# Shaping a minibinder against a Paenibacillus larvae protein

The target is an N-terminal domain-containing protein from Paenibacillus larvae, and the sequence here may be just one domain of it.

Target: MVSTKTDYEIRKELDETLEQILENEEFERYLDVASRFPKYSFNNILLIYEQNPNATMVQGKGAWKEMGREIKSGARPIKILAPQIIEIEKTKIDPKTRQPVLNEKGEEVKIKKEVLSGFKSVHVYDVSQTIGKELVDLRQFIRADLKESNRTQALYEKFMAHLNKKMDVKEEFLNDPNEEGRYNSEDHSIRINTSLDNPTMKFRAVIDKYAHYQFHRRNGSSYQKNRAYYEAQADTTGYMVSKYFGMDTEAYSVGYVSTWAKDDLGLAKKALTEIQKVANHIIREVDEVNKELALEMEKSAQQDKASGKDETKKSKRFPQFIKDLFKKISGKNKKQNKEHSIWDLDR

The site is largely helical, with hydrophobic patches bordered by charged side chains and loops. The binder has 87 residues and four helices.

Starting binder: DEFEEKLIAIFKKEGPDYIINIVNYSYKELKKLKKAKKSEENEDKIDDIKRLLSILKKFLEKNKDGSLFSVEKIEYYSKAISYLLLM

Predicted structure:
């Protein structure tokens, strides 16, 4: 369902929600919601916060159905904004000649271009408002996996290697035992104190220093003139990324941004928008490193098997495992008898 | 290789519900096996599940264009498989 509210009315409601959050000391609760939706715009985070602050995964009705879930009777939708994209036609221009491109008949070639025409209100529902097939709880799974010391150490090492492709990142003894890491704004280097012996502390430390790099990188000389402002945003970003991954956030002080915001709502919106963008960027990089780690672990396992000793047992076991599994799945689906397909795999 | 390619062809033919059921099965079984005592049998089960998941991930990567699944669904299951492989 699409709402016909005007852009002005929607923005006024969002401003009122933000003012309420900042005046009622709800800022940390807002950040907790924001951390759960790193890919969402600032405006959509506010809309989710206002309508269902406990939401963890939202999808439209059709998308839930594709995942095997139906909306519960009586569920109240969460209304968010989606971009409204239209196609327009433009004459294709040859960039060298600055003239229209012509087809074989001498007619102007037209191209289709997608442009943003506005935003529309759409209905989404939280996973708690649905019933059906069990889903992998990606947030809980990520957090449970990172509690394992060996997994966090592997992720930390892989992320350090990832960062070293583009900047100088290494462990180094730092004289101050309270200094977990250091970002040097002159050469863009990061150092993680060798005194840290907990993989989660190390991972959090490199995330924190990387957030500082991201704000320096994006703001150039303005960063140097306004260090306190950008460092507060970097610290808030580190809080959000840590919250997303389920790491301890007790050490963070995040109220600093909201103290500015009481006097300047525009500054607050700008800061929170940038914090969300940078947090999403960092989370996406960590997610890609996790994907690479998973792929490397699977390739290493396959290479060990291909080199010989277990290969004879596994060459018979896996096809039988697949055959047995597909019998179970074919029966549950009841859409098609798959016995013939299973036998083809055996061949 | 050849067996893997036959398996991928079945994924394409059977469509989305088959993939959902494989991921759901894998999640449930890996949770049980993570809690269970280590044994050669349990390790073999984990290996077989992870090998299947790796093949399924290759299939999803080849089919990112949204013709089989919506883009959001492909992103969800690709990410889910990645985390299951790390279990």
């Amino acid at each position: 369902m699409v709402s016909t509210k005007t852009d002005y009315e929607i923005r006024k409601e969002l401003d009122e929600t933000l003012e309420q959050i900042l005046e009622n000391e709800e800022f940390e609760r807002y950040l907790d919601v924001a951390s759960r939706f790193p890919k969402y715009s600032f405006n959509n985070i506010l809309l989710i916060y206002e309508q269902n602050p406990n939401a963890t995964m939202v999808q439209g009705k059709g998308a839930w159905k594709e995942m095997g879930r139906e909306i519960k009777s009586g569920a109240r939708p969460i209304k968010i904004l989606a971009p409204q994209i239209i196609e327009i036609e433009k004459t294709k221009i040859d960039p060298k000649t600055r003239q229209p491109v012509l087809n074989e008949k001498g007619e102007e070639v037209k191209i289709k271009k997608e442009v943003l025409s506005g935003f529309k209100s759409v209905h989404v529902y939280d996973v708690s408002q649905t019933i059906g097939k069990e889903l992998v709880d990606l947030r809980q799974f990520i957090r449970a996996d990172l509690k394992e010391s060996n997994r966090t150490q592997a992720l930390y090492e892989k992320f350090m290697a990832h960062l070293n492709k583009k900047m100088d990142v290494k462990e180094e003894f730092l004289n101050d035992p309270n200094e977990e890491g250091r970002y040097n704004s002159e050469d863009h280097s990061i150092r993680i104190n060798t005194s840290l012996d907990n993989p989660t502390m190390k991972f959090r430390a490199v995330i924190d220093k990387y957030a500082h790099y991201q704000f320096h990188r994006r703001n150039g000389s303005s960063y140097q003139k306004n260090r306190a402002y950008y460092e507060a945003q970097a610290d808030t970003t580190g809080y959000m990324v840590s919250k997303y991954f389920g790491m301890d956030t007790e050490a963070y002080s995040v109220g600093y941004v909201s103290t500015w915001a009481k006097d300047d709502l525009g500054l607050a919106k700008k800061a929170l928008t940038e914090i969300q963008k940078v947090a999403n960027h960092i989370i996406r990089e960590v997610d890609e490193v996790n994907k690479e780690l998973a792929l490397e672990m699977e390739k290493s396992a396959q290479q060990d098997k291909a080199s010989g000793k277990d290969e004879t047992k596994k060459s018979k076991r896996f096809p039988q495992f697949i055959k047995d599994l597909f019998k179970k799945i074919s029966g549950k689906n009841k859409k098609q008898n798959k016995e013939h397909s299973i036998w083809d795999l055996d061949r | 290789d050849e067996f893997e390619e036959k398996l991928i062809a079945i994924f394409k033919k059977e469509g989305p519900d088959y993939i959902i059921n494989i991921v759901n099965y894998s999640y449930k079984e890996l949770k049980k096996l993570k809690k269970a005592k280590k044994s050669e049998e349990n390790e073999d089960k984990i290996d077989d599940i992870k090998r299947l998941l790796s093949i399924l991930k290759k299939f999803l990567e080849k089919n990112k264009d949204g013709s089989l699944f919506s883009v959001e669904k492909i992103e969800y299951y690709s990410k889910a498989i990645s985390y299951l492989l790390l279990m």

All structures and binding effects here are model predictions, and experiments might show otherwise. Each round edits the baseline, the best design so far, and is compared with it.

## Helix 1 and the target's C-terminal stretch

Round 1. Does F3M+K13H impair binding to the target?

Prediction: yes, severely. In helix 1, F3 rests against target F318, P319 and L345, while K13 has no steady partner. Methionine trades a rigid ring for a flexible chain, and histidine removes most of a positive charge. The variant finds no reliable pose, and we cannot say which edit is responsible.

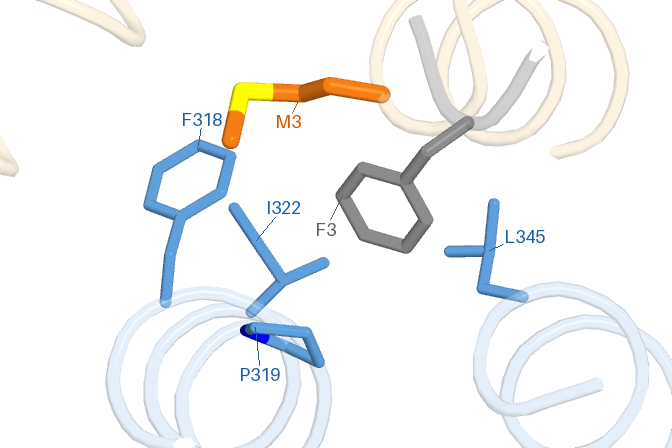
F3M laid onto the baseline's pose near target F318, P319, I322 and L345, with the old side chain gray, the new one orange and target residues blue. Here and below, any dashes link polar atoms that lie close in one sampled model; the description keeps to bonds found in a majority of the models.

Round 2. Does K6H+D44Q help or hurt?

Prediction: it hurts badly. K6, in helix 1, lies against target L345 and hydrogen-bonds to the backbone of target D344. D44, in helix 3, forms a salt bridge with target R317. Histidine has less reach and glutamine has no charge, so both links may suffer, but the variant's placement is too uncertain to tell.

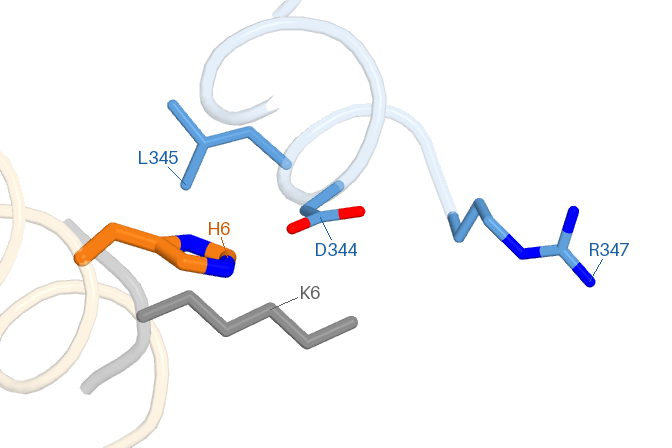
K6H laid onto the baseline's pose near target D344, L345 and R347.

## Helices 2, 3 and 4 across the site

Round 3. Is the L52V+K79D variant the better binder?

Prediction: no, it is worse. L52, in helix 3, nestles among target F318, F321 and I322, whereas the shorter valine only grazes I322. K79, in helix 4, hydrogen-bonds to target Y244 and pairs with target D287. Aspartate loses both and pairs with target K291 instead. The new salt bridge apparently cannot make up for the combined losses.

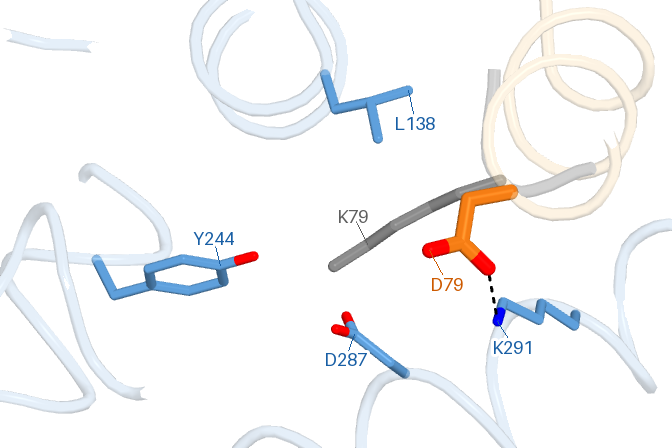
K79D with target L138, Y244, D287 and K291.

Round 4. If I may ask, does I20K+N21H+Y25F loosen the binder's hold?

Prediction: yes, greatly, leaving no dependable pose. All three sit in helix 2, where I20 meets target M67, N21 meets target I329, and Y25 meets target F321 and L325. Placing a charge beside methionine could be costly, but so could the new histidine ring or the missing hydroxyl.

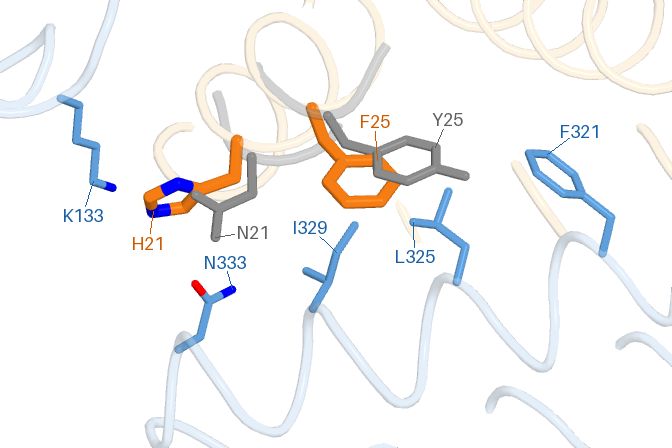
Y25F and N21H laid onto the baseline's pose near target K133, F321, L325, I329 and N333.

Round 5. Is E75I+A80G+Y83F affinity-enhancing or affinity-reducing?

Prediction: strongly reducing, with no trustworthy placement. Along helix 4, E75 pairs with target K39 and A80 touches target V136. Y83 lies against target F141, I142 and N290 and hydrogen-bonds to target D287. The edits remove a charge, a methyl and a hydroxyl together, and glycine also tends to loosen helices.

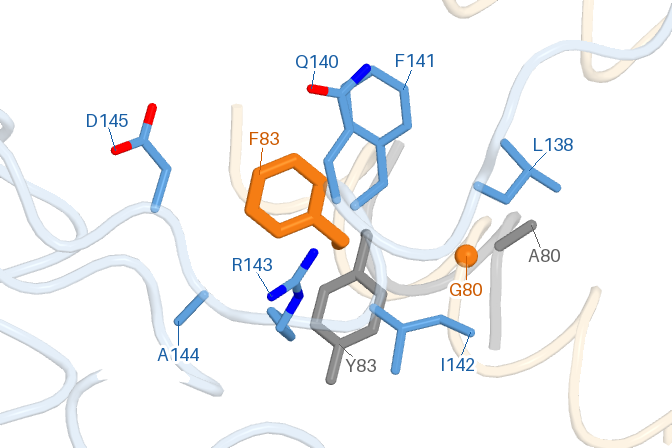
Y83F and A80G with target L138 and the target stretch from Q140 to D145.

Round 6. Is F11L+K50A+Y83H likely to strengthen binding?

Prediction: no, it probably weakens binding a great deal, and the pose is again unresolved. F11 in helix 1 only brushes target F326, as K50 in helix 3 does target E298. Y83 is more engaged, and polar histidine may suit target F141 and I142 poorly, though the other edits could disturb the binder's own fold.

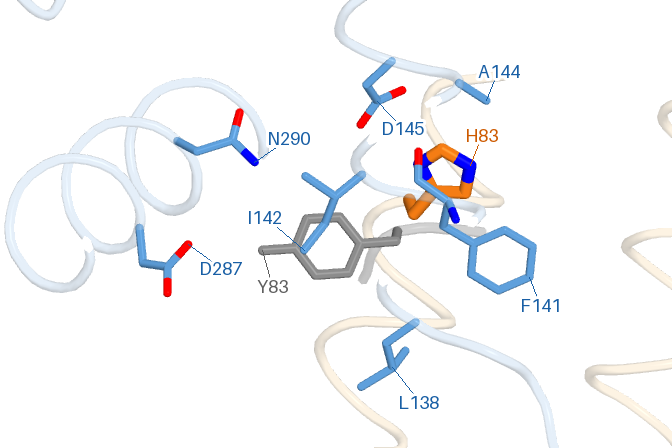
Y83H with target L138, F141, I142, A144, D145, D287 and N290.

Round 7. Does Y18F+N21D impair binding?

Prediction: no, it improves binding greatly, and this variant becomes the baseline. In helix 2, F18 keeps tyrosine's contacts with target F326 and I329, a greasy surface with little obvious use for a hydroxyl. D21 stays against target I329 and adds a salt bridge to target K133. Nearby, binder D17, I22 and N24 gain contacts, while K31 loses its bridge to target E134. The new charge pair is a plausible cause, although the edits arrive together.

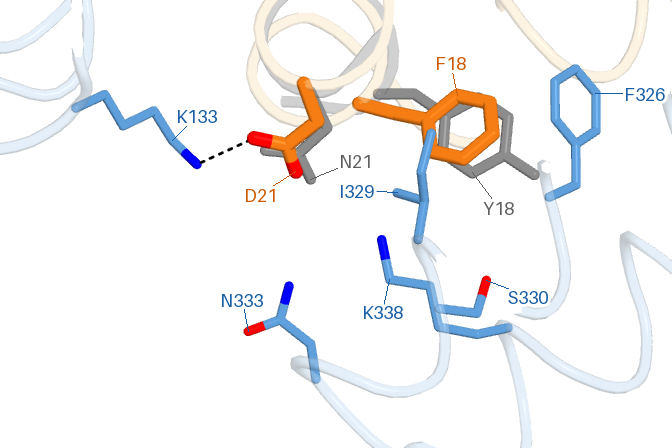
Y18F and N21D with target K133, F326, I329, S330, N333 and K338.

## Charged edges and neighbouring packing

Round 8. Does K6E+D21Q+K79N help or hurt?

Prediction: it hurts a lot. K6, now hydrogen-bonded to the backbone of target R347, becomes a glutamate that scarcely reaches target L345. Q21 hydrogen-bonds to target N333 but gives up the bridge to target K133. N79 likewise exchanges the bridge to target D287 for a hydrogen bond to target K291. Neutral amides seem poor substitutes for these charge pairs, though the reversal at position 6 may contribute.

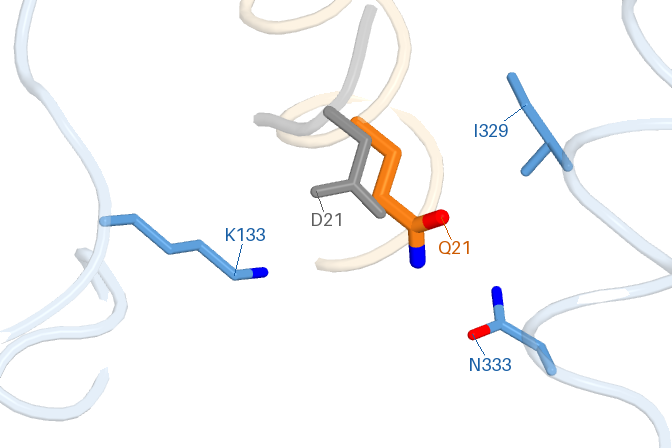
D21Q with target K133, I329 and N333.

Round 9. Is the F3M+K73F variant the better binder?

Prediction: yes, it is better, and both edits carry forward. M3 keeps target F318, P319 and I322 but lets go of L345. In helix 4, K73 hydrogen-bonds to target Q59 and touches target A63, E66 and M67, and phenylalanine retains only E66. These losses do not explain the gain. Packing added elsewhere may, as binder I22 reaches target I329 and binder L52 reaches target F321. F3M also appeared in round 1, so its companions and background evidently matter.

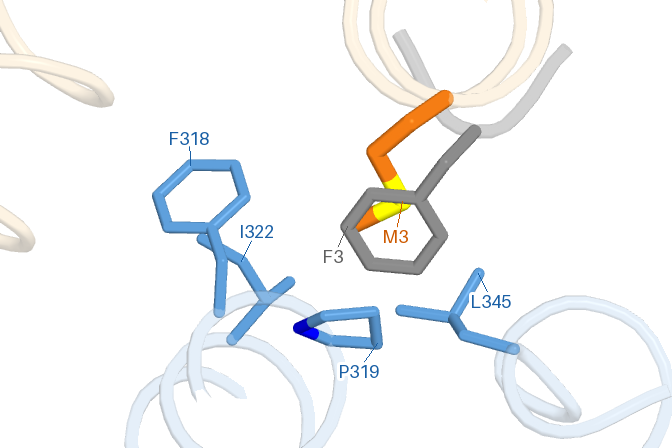
F3M with target F318, P319, I322 and L345.

Round 10. Does K6R+R51Y, do you suppose, reduce the binder's hold?

Prediction: no, the hold is about the same, so the baseline stays. K6 by now only skims target L345, and arginine makes similarly glancing contacts along target D344 to R347. In helix 3, tyrosine leans on target F318 just as R51 does. Each replacement seems to do much the same job as the original.

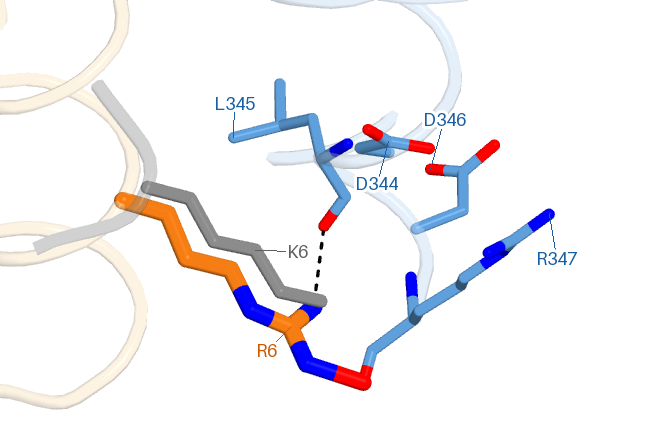
K6R with target D344, L345, D346 and R347.

Round 11. Is D21I+F73L+E75Y affinity-enhancing or affinity-reducing?

Prediction: sharply reducing. I21 still touches target I329 and Y75 still touches target K39, but the salt bridges to target K133 and K39 are gone. L73 keeps target E66 and adds target M67. The likeliest reading is that those lysines favor acidic partners over added hydrophobic bulk.

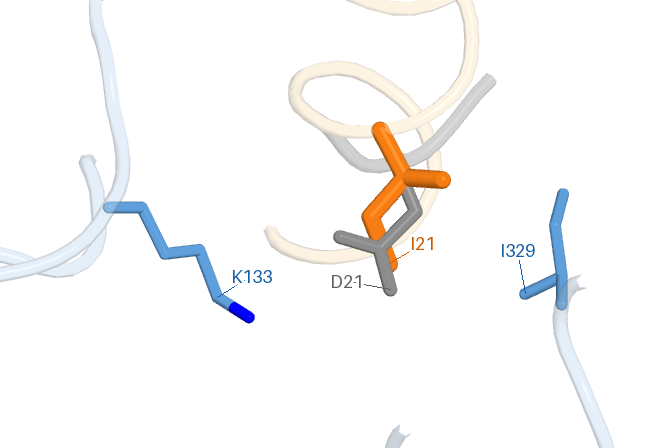
D21I with target K133 and I329.

Round 12. Is K28F+E61Q likely to strengthen binding?

Prediction: no, it is probably neutral, and neither edit is kept. In helix 2, F28 touches target E134 where lysine made a salt bridge. In helix 3, Q61 drops glutamate's bridge to target K291 and finds no steady partner. Binder K34 picks up a bridge to target E148, which may compensate, or these particular pairs may simply matter little.

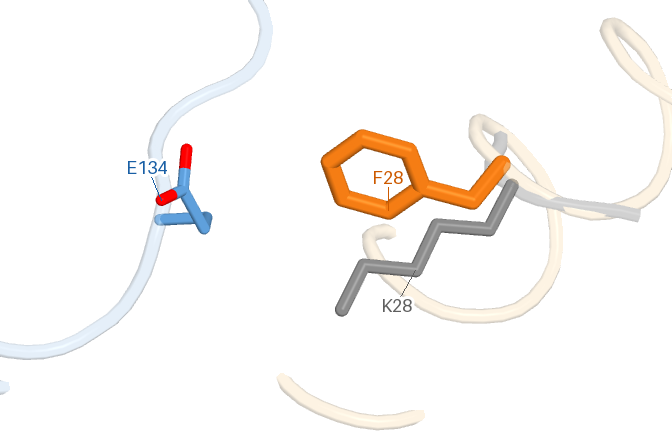
K28F with target E134.

## The hydrophobic patches

Round 13. Does I49M+Y83L impair binding?

Prediction: no, binding is left about as it was, and the baseline stands. In helix 3, M49 keeps isoleucine's contact with target F321. L83 covers target F141 and I142 and adds L138. Y83 no longer hydrogen-bonds to target D287 in this baseline, so hydrophobic bulk may suffice here. The losses with phenylalanine and histidine came in an earlier design, alongside other edits.

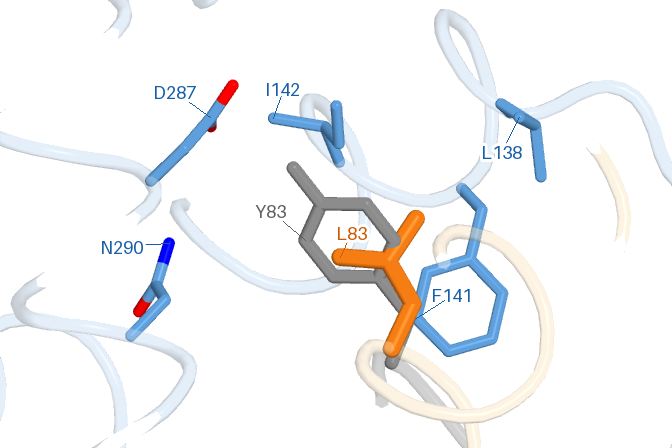
Y83L with target L138, F141, I142, D287 and N290.

Round 14. Does F18L+F73W help or hurt?

Prediction: neither, so we keep the baseline. L18 still meets target F326 and I329, suggesting that this spot needs a nonpolar group but not necessarily a ring. W73 adds contact with target M67 and a hydrogen bond to the backbone of target E66. Binder P16, I22 and E72 lose contacts, perhaps offsetting that.

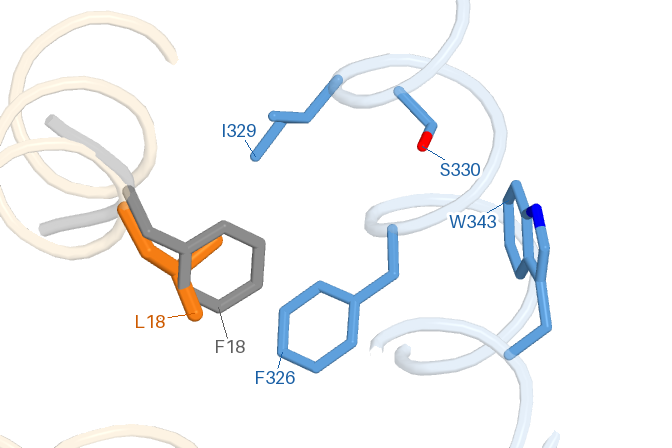
F18L with target F326, I329, S330 and W343.

Round 15. Is the I10V+E72Q variant the better binder?

Prediction: no, it is comparable and is set aside. In helix 1, the smaller valine withdraws from target F326 to a light touch on it and on target I342. Glutamine at binder position 72 similarly eases away from target Q59. These baseline contacts appear to tolerate some loosening.

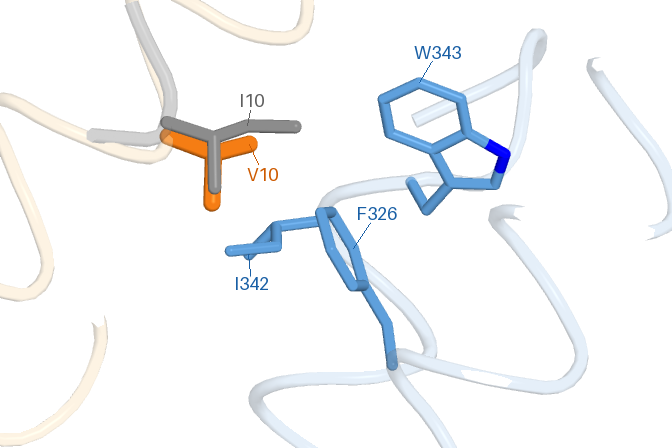
I10V with target F326, I342 and W343.

Round 16. May I ask whether L7Y+K57L+E75D reduces the binder's hold?

Prediction: no, the hold becomes firmer, and all three edits are kept. In helix 1, Y7 presents a broader, aromatic surface to the same target F318, I322 and F326. In helix 3, K57 hardly touches the like-charged target K291, whereas leucine settles against target L295. D75 preserves the bridge to target K39. Better hydrophobic matching may explain the gain, which comes even though binder D44 loses its bridge to target R317.

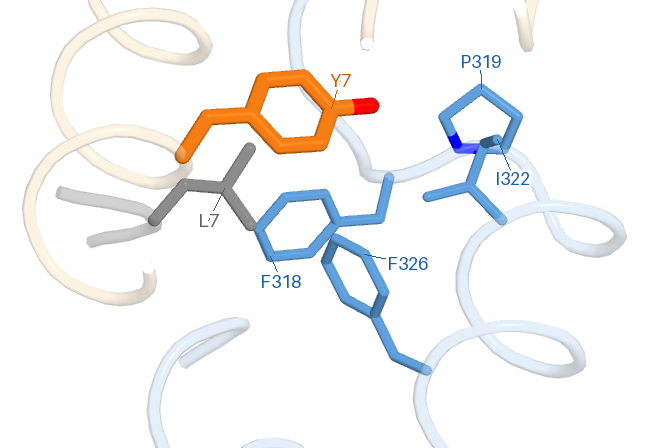
L7Y with target F318, P319, I322 and F326.

## The whole interface

The best design comes from round 16 and carries F3M+L7Y+Y18F+N21D+K57L+K73F+E75D. It is predicted to bind far better than the starting binder, with a confidently modelled interface.

Final binder: DEMEEKYIAIFKKEGPDFIIDIVNYSYKELKKLKKAKKSEENEDKIDDIKRLLSILLKFLEKNKDGSLFSVEFIDYYSKAISYLLLM

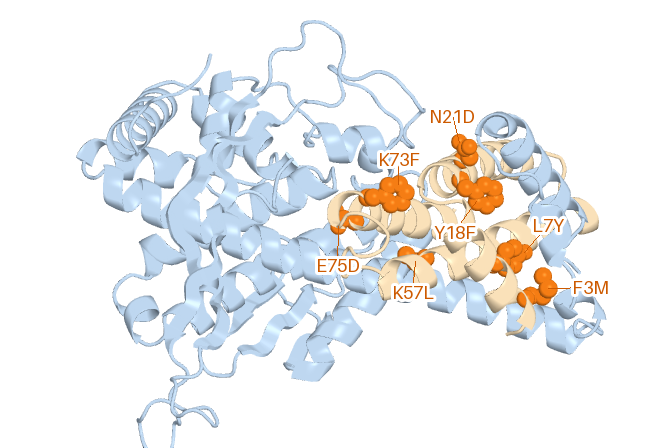
The final complex, with the target pale blue, the binder pale orange and side chains that differ from the start as orange spheres.

What does this target want? Since every round combines edits, the answer for any one position is an inference. The predictions favor nonpolar or aromatic side chains at binder positions 3, 7, 18 and 52, covering the target's F318, I322, F326 and I329. They also favor leucine at 57 against target L295, and tyrosine or leucine at 83 against target F141 and I142. Phenylalanine or tryptophan suits 73, beside target E66. Binder Y76 and L86 make broad contacts too, but are never varied.

Around that packing, the predictions favor aspartate at 21 for target K133, an acid at 75 for target K39, and lysine at 79 for target D287. Every variant that removes one of these charges fares worse in the models, whereas the bridges from binder 28 and 61 look dispensable. The predictions argue against neutralizing or reversing those three charges, and more tentatively against shortening L52, putting lysine at 20 or placing glycine at 80.